User: My target is 8-oxo-dGTP diphosphatase: MVGAAILDSVEQPTRVLAAQRAYPPALSGLWEFPGGKQEPGESAQDALVRECREELDVDVVLLDEVTPPAPEGWPLAGTAVMRVFVAVVTDAPTMDDAAGDPEALVRVGEDHLAVRWLPLADPAQILGLPWIPADLPIVAALLEMLRTE
My starting design is an 80-residue minibinder: SPHLTPEERRINATAMKLMDKFFAHALKALKDGDKEEFFLALEFLEMYYNFYYEMGNEELTDYASDLISELKRLYDEKYN

In silico complex, binder last:
Amino acid sequence: MVGAAILDSVEQPTRVLAAQRAYPPALSGLWEFPGGKQEPGESAQDALVRECREELDVDVVLLDEVTPPAPEGWPLAGTAVMRVFVAVVTDAPTMDDAAGDPEALVRVGEDHLAVRWLPLADPAQILGLPWIPADLPIVAALLEMLRTE
Amino acid sequence: SPHLTPEERRINATAMKLMDKFFAHALKALKDGDKEEFFLALEFLEMYYNFYYEMGNEELTDYASDLISELKRLYDEKYN
């Protein structure tokens, strides 16, 4: 599995994107990093570029990985693991062009109920979102990584 | 705790509500005889437990621990 922590900018990020799951019923309404399964022969970058196009109708480029506790990745339910990468939208209009509506930067597909751009200046708002349990430690690690940069 | 900020109280309330959701899902799975869904919900509660334990949030750690212990007891009652 691969996931994207999508930022609104490379140079001065102010927001990170979260996506609200539509299904299954046990996870519906909970928030996650957008992403999906890496296909055979597909790199993490190719998988996330494809998944972000499918789920959000957006082109991204990957930056640094959010370092997992083990080389295999972040633990998910069961035996599955996920690698998470910081990403930015390519060729997107500036926040000025979006007229203060950052949801206009992406289009929500069928897998999600909504998206939300969360302010990096307010870690409590980010951590207070109802994240999928497996994603919560990843959110905390992302915030620490961005604090030290 | 009486020393939590309003924002910390909101975070704890949200977390408890999420744990309640997975506890209710596990109870429904148990009633329906759906062992796979029961253990999935239990695993999610254990992930919350592990996170809040590492964060040092004693209130949420204890809340998660109590829910997990109760589910394990009910499972054993039904199948053992």
């Amino acid at each position: 599995m691969v996931g994207a922590a999508i930022l609104d900018s490379v140079e001065q990020p102010t927001r990170v994107l979260a996506a609200q799951r539509a299904y299954p019923p046990a996870l519906s309404g909970l928030w996650e990093f957008p992403g999906g399964k890496q296909e055979p022969g597909e790199s993490a970058q190719d998988a996330l570029v494809r998944e972000c196009r499918e789920e959000l109708d957006v082109d991204v480029v990957l930056l640094d990985e959010v370092t997992p506790p083990a080389p295999e990745g972040w633990p998910l339910a069961g035996t599955a693991v996920m690698r998470v990468f910081v990403a930015v939208v390519t060729d997107a209009p500036t926040m000025d062009d979006a007229a203060g509506d950052p949801e206009a930067l992406v289009r929500v597909g069928e897998d999600h109920l909504a998206v939300r751009w969360l302010p990096l200046a307010d870690p409590a708002q980010i951590l207070g979102l109802p994240w999928i349990p497996a994603d919560l430690p990843i959110v905390a690690a992302l915030l620490e990584m961005l604090r030290t940069e | 705790s009486p020393h939590l900020t309003p924002e910390e109280r909101r975070i704890n309330a949200t977390a408890m509500k999420l744990m309640d959701k997975f506890f209710a899902h596990a109870l429904k799975a148990l009633k329906d005889g759906d062992k796979e869904e029961f253990f999935l919900a239990l695993e999610f509660l254990e992930m919350y437990y592990n996170f809040y334990y590492e964060m040092g949030n004693e209130e949420l750690t204890d809340y998660a621990s109590d829910l997990i212990s109760e589910l394990k007891r009910l499972y054993d009652e039904k199948y053992n």
How does it sit?

Expert: Binder helix 1 runs past target A124, P130 and the loop from A26 to S28. Helix 2 covers target L76 to G78 and the helical stretch from P133 to A140. The contacts are mostly nonpolar, with hydrogen bonds from binder K21, E43 and Y48 to the target backbone. All structures and outcomes here are computed, so they are plausible but unmeasured.

User: Does F44Y compromise binding relative to the start?

Expert: No, it's a predicted improvement, and becomes the baseline. Either ring lies against target L27, A77 and P133. Binder I11 and K21 gain contacts with target G128 and A26, but nothing directly explains the hydroxyl's benefit.

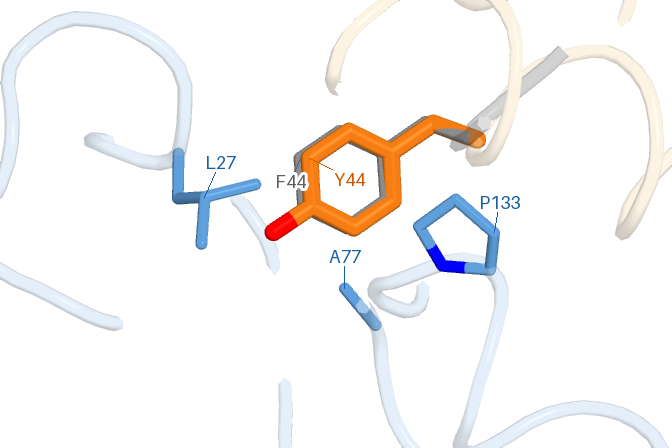
F44Y beside target L27, A77 and P133, with the old side chain gray, the new one orange and target residues blue. Each close-up shows one of several predicted models, with close polar atoms joined by dashes; a bond that most other predictions lack is treated as absent in the text.

User: Is K21E with E43D and Y44F expected to enhance or reduce affinity?

Expert: It's expected to reduce it greatly. E21 loses the hydrogen bond to target S28, the shorter D43 loses the one to G78, and binder Y48 lets go of target W131. Those losses may all contribute, along with undoing F44Y.

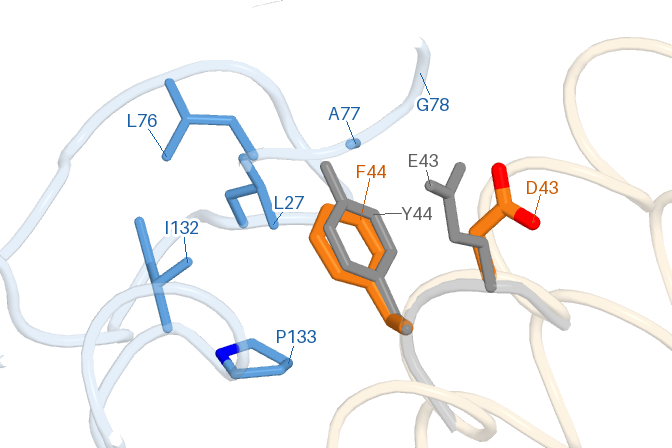
Y44F and E43D near target L27, A77, G78 and P133.

User: Does Y48R with F51D reduce binding?

Expert: Yes, sharply in the prediction, with no reliable placement of the binder. The original rings cover target P133, L136, P137 and A140, and Y48 bonds to the W131 backbone. Charged groups probably suit this nonpolar patch poorly.

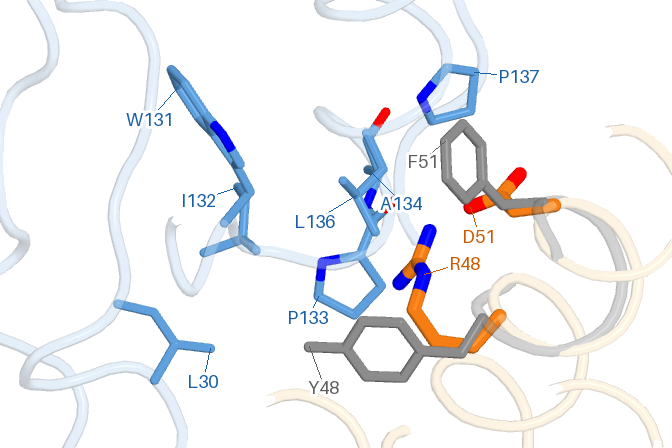
Y48R and F51D overlaid on the baseline pose, near target W131, P133 and L136.

User: Would I regret ordering H25Y?

Expert: Not really; predicted binding is about unchanged. Tyrosine rests against target A26, which histidine only grazes, but binder K21 loses its contact there, perhaps an even trade. The baseline keeps H25.

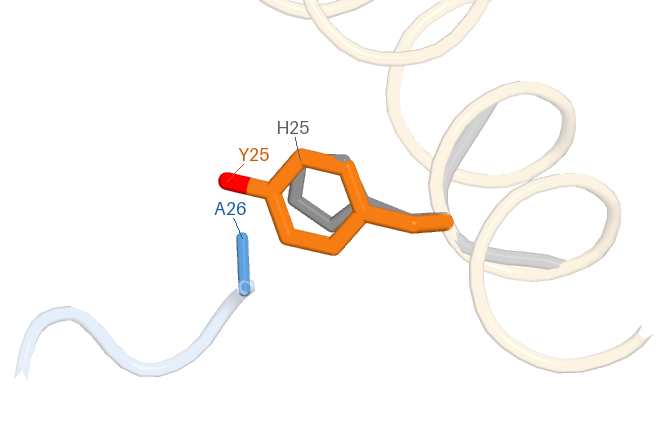
H25Y beside target A26.

User: Tag M47A with Y48F and F51R: better, worse or tie?

Expert: Predicted far worse, with no dependable pose. Alanine gives up the side chain that spans target L76, A77, P133 and A134, F48 cannot bond to W131, and R51 brings charge to a greasy surface. Their separate costs are unresolved.

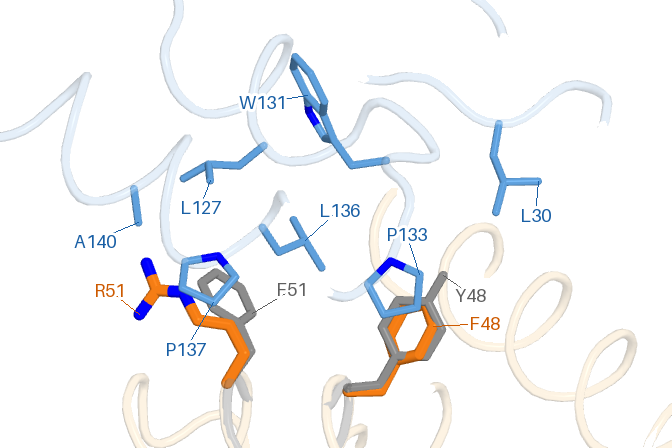
F51R and Y48F overlaid on the baseline pose, near target W131, L136 and A140.

User: Does I11T with E43Q and Y44Q compromise binding?

Expert: Yes, the modelled loss is large. Q43 preserves glutamate's contacts, but Q44 keeps only target P133, losing L27 and A77, and T11 leaves A124. Reduced nonpolar coverage is the likelier cause.

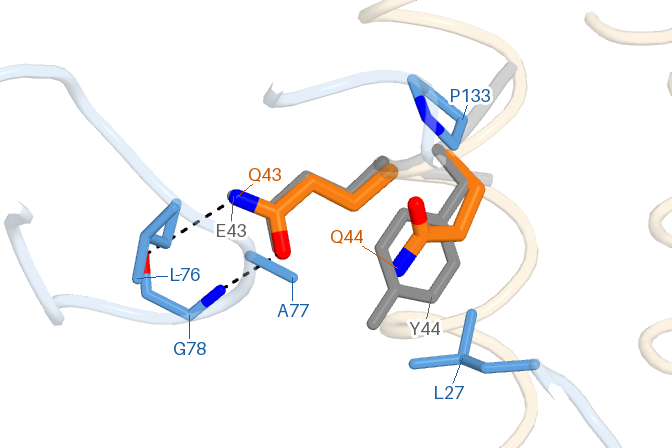
E43Q and Y44Q near target L27, A77, G78 and P133.

User: Is E7M with F22L and Y44F enhancing or reducing?

Expert: Expected to be strongly reducing, and the binder's placement becomes uncertain. M7 removes a negative charge near target D122, but the other edits alter both rings touching target L27 and P133, which may outweigh any relief.

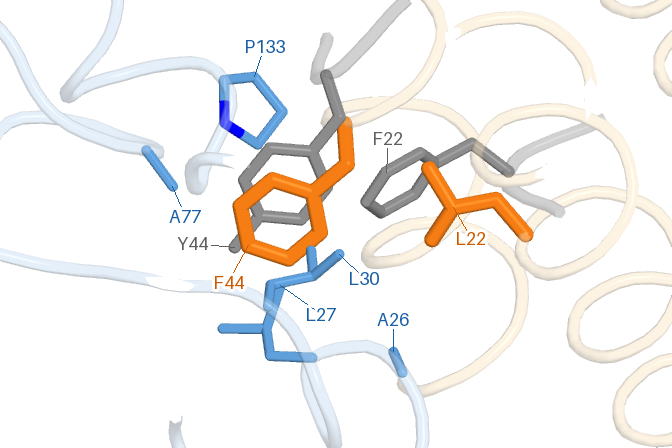
Y44F and F22L near target L27, L30 and P133.

User: Does L40I with M47F and Y48F reduce binding?

Expert: No, predicted binding holds, and the baseline stays. Position 40 still just brushes target A77. F47 retains L76, P133 and A134, while F48 covers P133 and L136 without the W131 hydrogen bond. That bond appears dispensable in this combination.

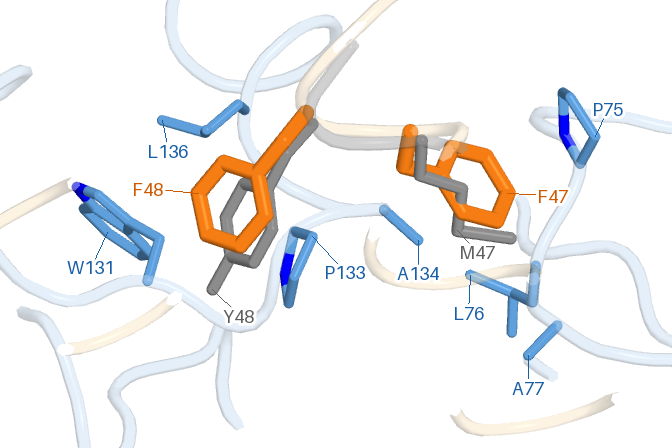
M47F and Y48F near target L76, W131, P133 and L136.

User: Would I regret F22L alone?

Expert: Probably; predicted binding gets worse. Phenylalanine reaches target L27, L30 and P133, whereas leucine merely skims A26. Being hydrophobic seems insufficient without the ring's size and shape.

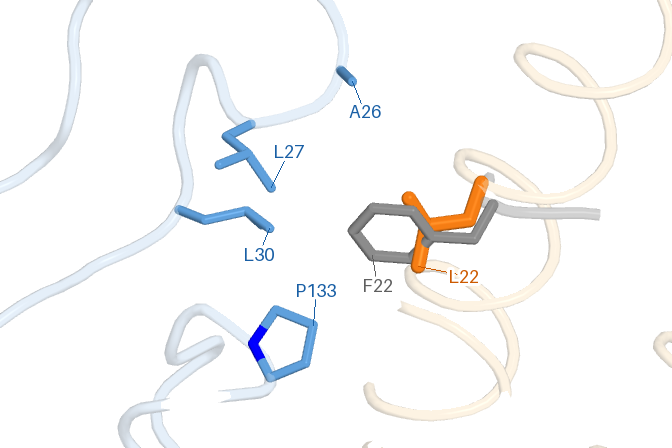
F22L near target A26, L27, L30 and P133.

User: How would you tag K21N?

Expert: A predicted tie, so K21 stays. Asparagine gives up contact with target A26 and L30 and the hydrogen bond to S28, suggesting that lysine contributes little overall.

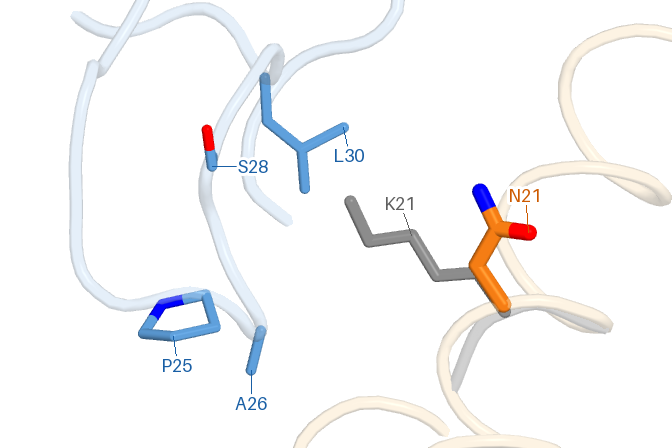
K21N near target A26, S28 and L30.

User: Does D20Y with K21R compromise binding?

Expert: No, it's a computed improvement, and both edits enter the baseline. Lysine bonds to the backbone of target S28, while arginine bonds to P25 and A26 as well. Its branched hydrogen-bond donor group suits exposed loop carbonyls. Position 20 has no lasting target contact either way, so R21 is the likelier contributor, though it isn't tested alone.

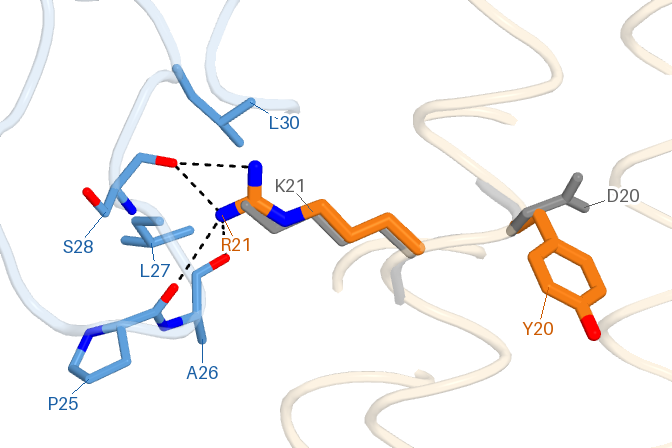
K21R and D20Y near target P25, A26 and S28.

User: Is T14H with E43H and F51M enhancing or reducing?

Expert: Expected to be heavily reducing, with no trustworthy pose. The edits enlarge a residue beside target G128, replace the one bonding to G78, and remove the ring over L136, P137 and A140. Any of these could matter.

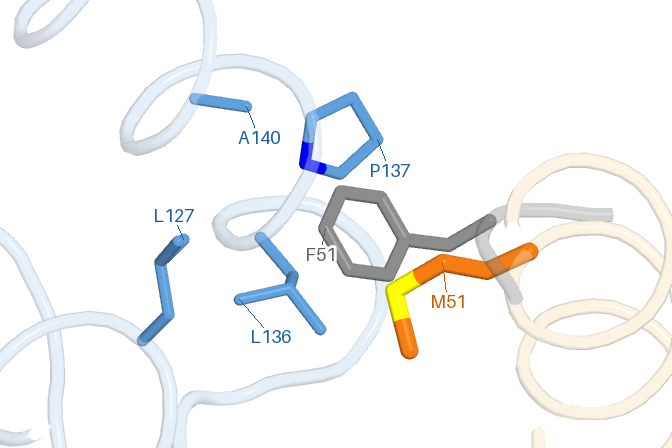
F51M near target L136, P137 and A140.

User: Does E43S reduce binding?

Expert: Yes, it's predicted to. Glutamate lies along target A77 and bonds to the G78 backbone. Serine scarcely reaches A77 and loses the bond, so it is probably too short.

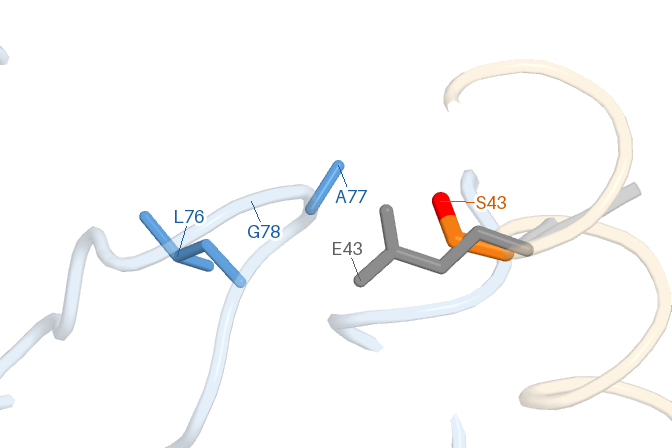
E43S beside target L76, A77 and G78.

User: Would I regret R21M with H25K and Y44F?

Expert: Probably; modelled binding gets much worse and the binder shifts. Methionine cannot make arginine's bonds to the target loop, K25 only grazes A26, and F44 loses L27. The loop's hold on the binder seems to loosen, though no single edit can be blamed.

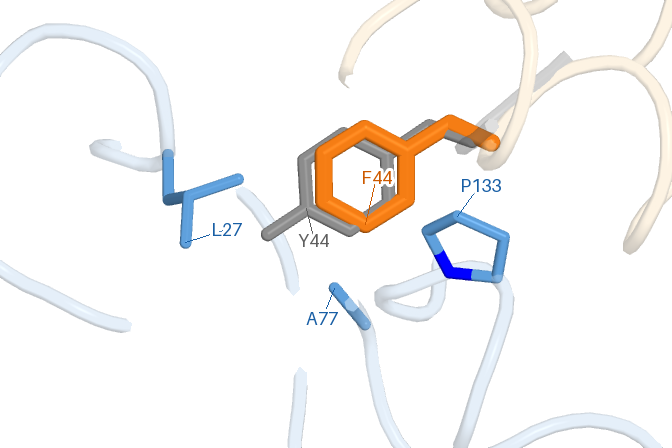
Y44F near target L27, A77 and P133.

User: What's the tag for M19Y with H25Y and N50D?

Expert: Better, by prediction, and all three join the baseline. Y25 settles against target A26, while positions 19 and 50 stay off the target. Helix 1 adjusts: E7 meets target A124, I11 trades G128 for L127, and T14 bonds to the G128 backbone, though F22 loses P133. H25Y alone ties on an earlier baseline, so the gain belongs to the combination.

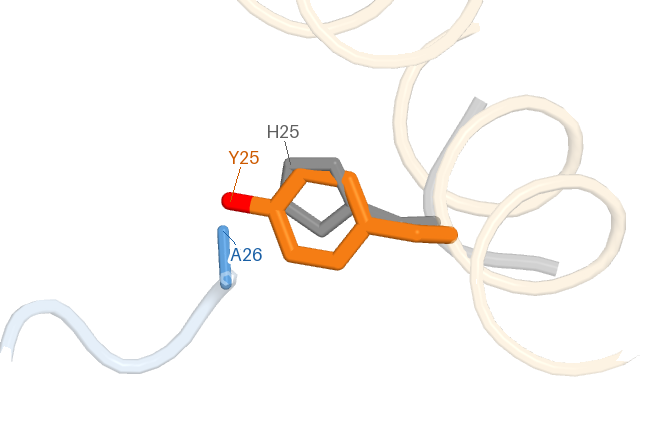
H25Y next to target A26.

User: Does F51L compromise binding?

Expert: Yes, severely in the model. Leucine still touches target L136 and P137 but misses A140. As the only edit, it suggests that this patch needs the ring's breadth and reach.

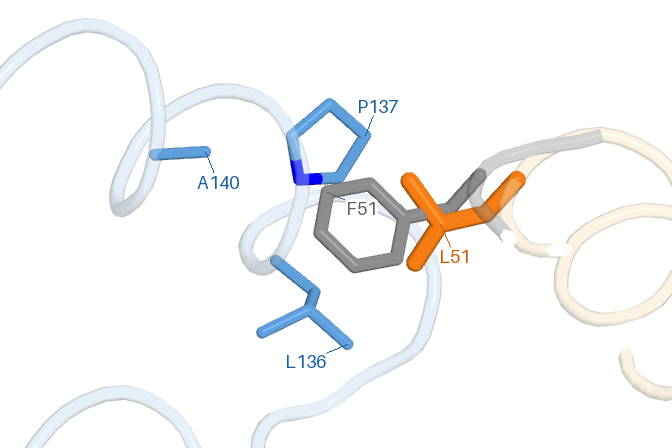
F51L beside target L136, P137 and A140.

User: Is L40D enhancing or reducing?

Expert: Expected to be neither, so L40 stays. Its faint contact with target A77 disappears, and binder Y25 gains a bond to the P25 backbone. Position 40 looks peripheral enough to tolerate charge.

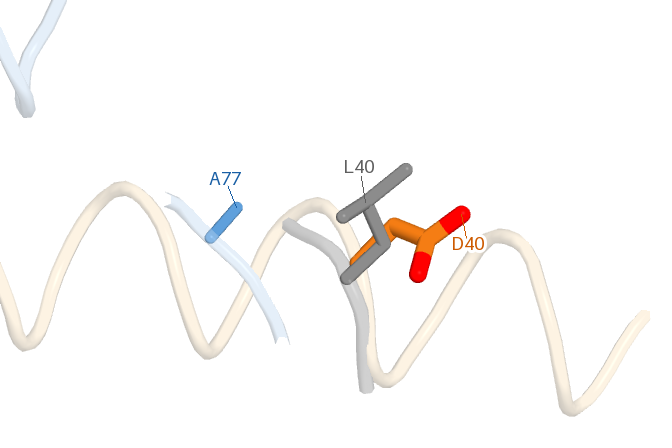
L40D near target A77.

User: Does E43R reduce binding?

Expert: No, predicted binding holds, and E43 stays. Arginine also lies along target A77, bonding to its backbone instead of G78's. Since opposite charges fare alike while serine does worse, reach and backbone bonding probably matter more than charge.

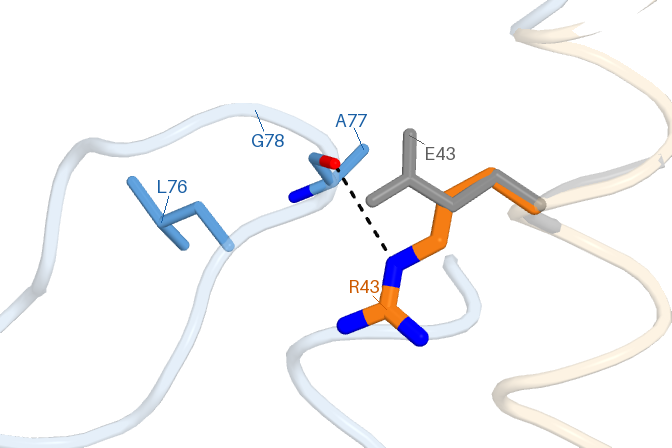
E43R beside target L76, A77 and G78.

User: Which design is best overall?

Expert: The one carrying M19Y, D20Y, K21R, H25Y, F44Y and N50D. It is predicted to bind far better than the start, with a confidently modelled interface: SPHLTPEERRINATAMKLYYRFFAYALKALKDGDKEEFFLALEYLEMYYDFYYEMGNEELTDYASDLISELKRLYDEKYN

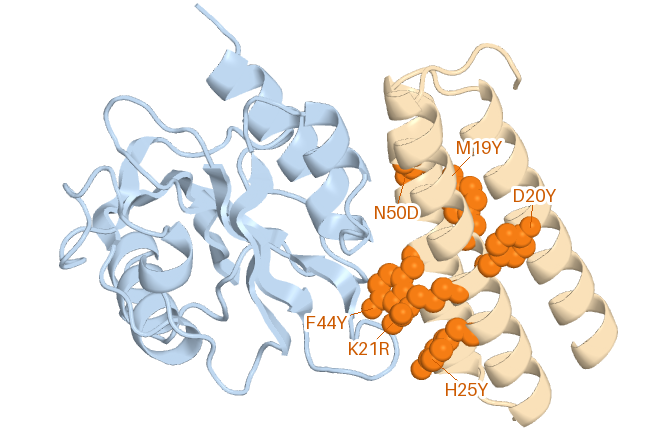
The final complex, with the target pale blue, the binder pale orange and side chains changed from the start as orange spheres.

User: What does this target want from a binder?

Expert: The predictions favor broad nonpolar coverage edged by hydrogen bonds to the target backbone. Single edits support phenylalanine at binder 51 over target L136, P137 and A140, phenylalanine at 22 against L27 and L30, and tyrosine at 44 among L27, A77 and P133. Bulky hydrophobic residues appear to suit 47 and 48, around target P133: methionine with tyrosine, or a pair of phenylalanines.

At the edges, they favor a long hydrogen-bonding side chain at binder 43 and, with less direct evidence, arginine at 21 facing the target's P25 to S28 loop. Binder I11, T14 and L18 extend the interface toward target L127, G128 and P130, while 40 is permissive. They argue against shrinking the rings at 22 and 51 or shortening 43 and, from combined edits only, against glutamine at 44 or charge at 48 and 51.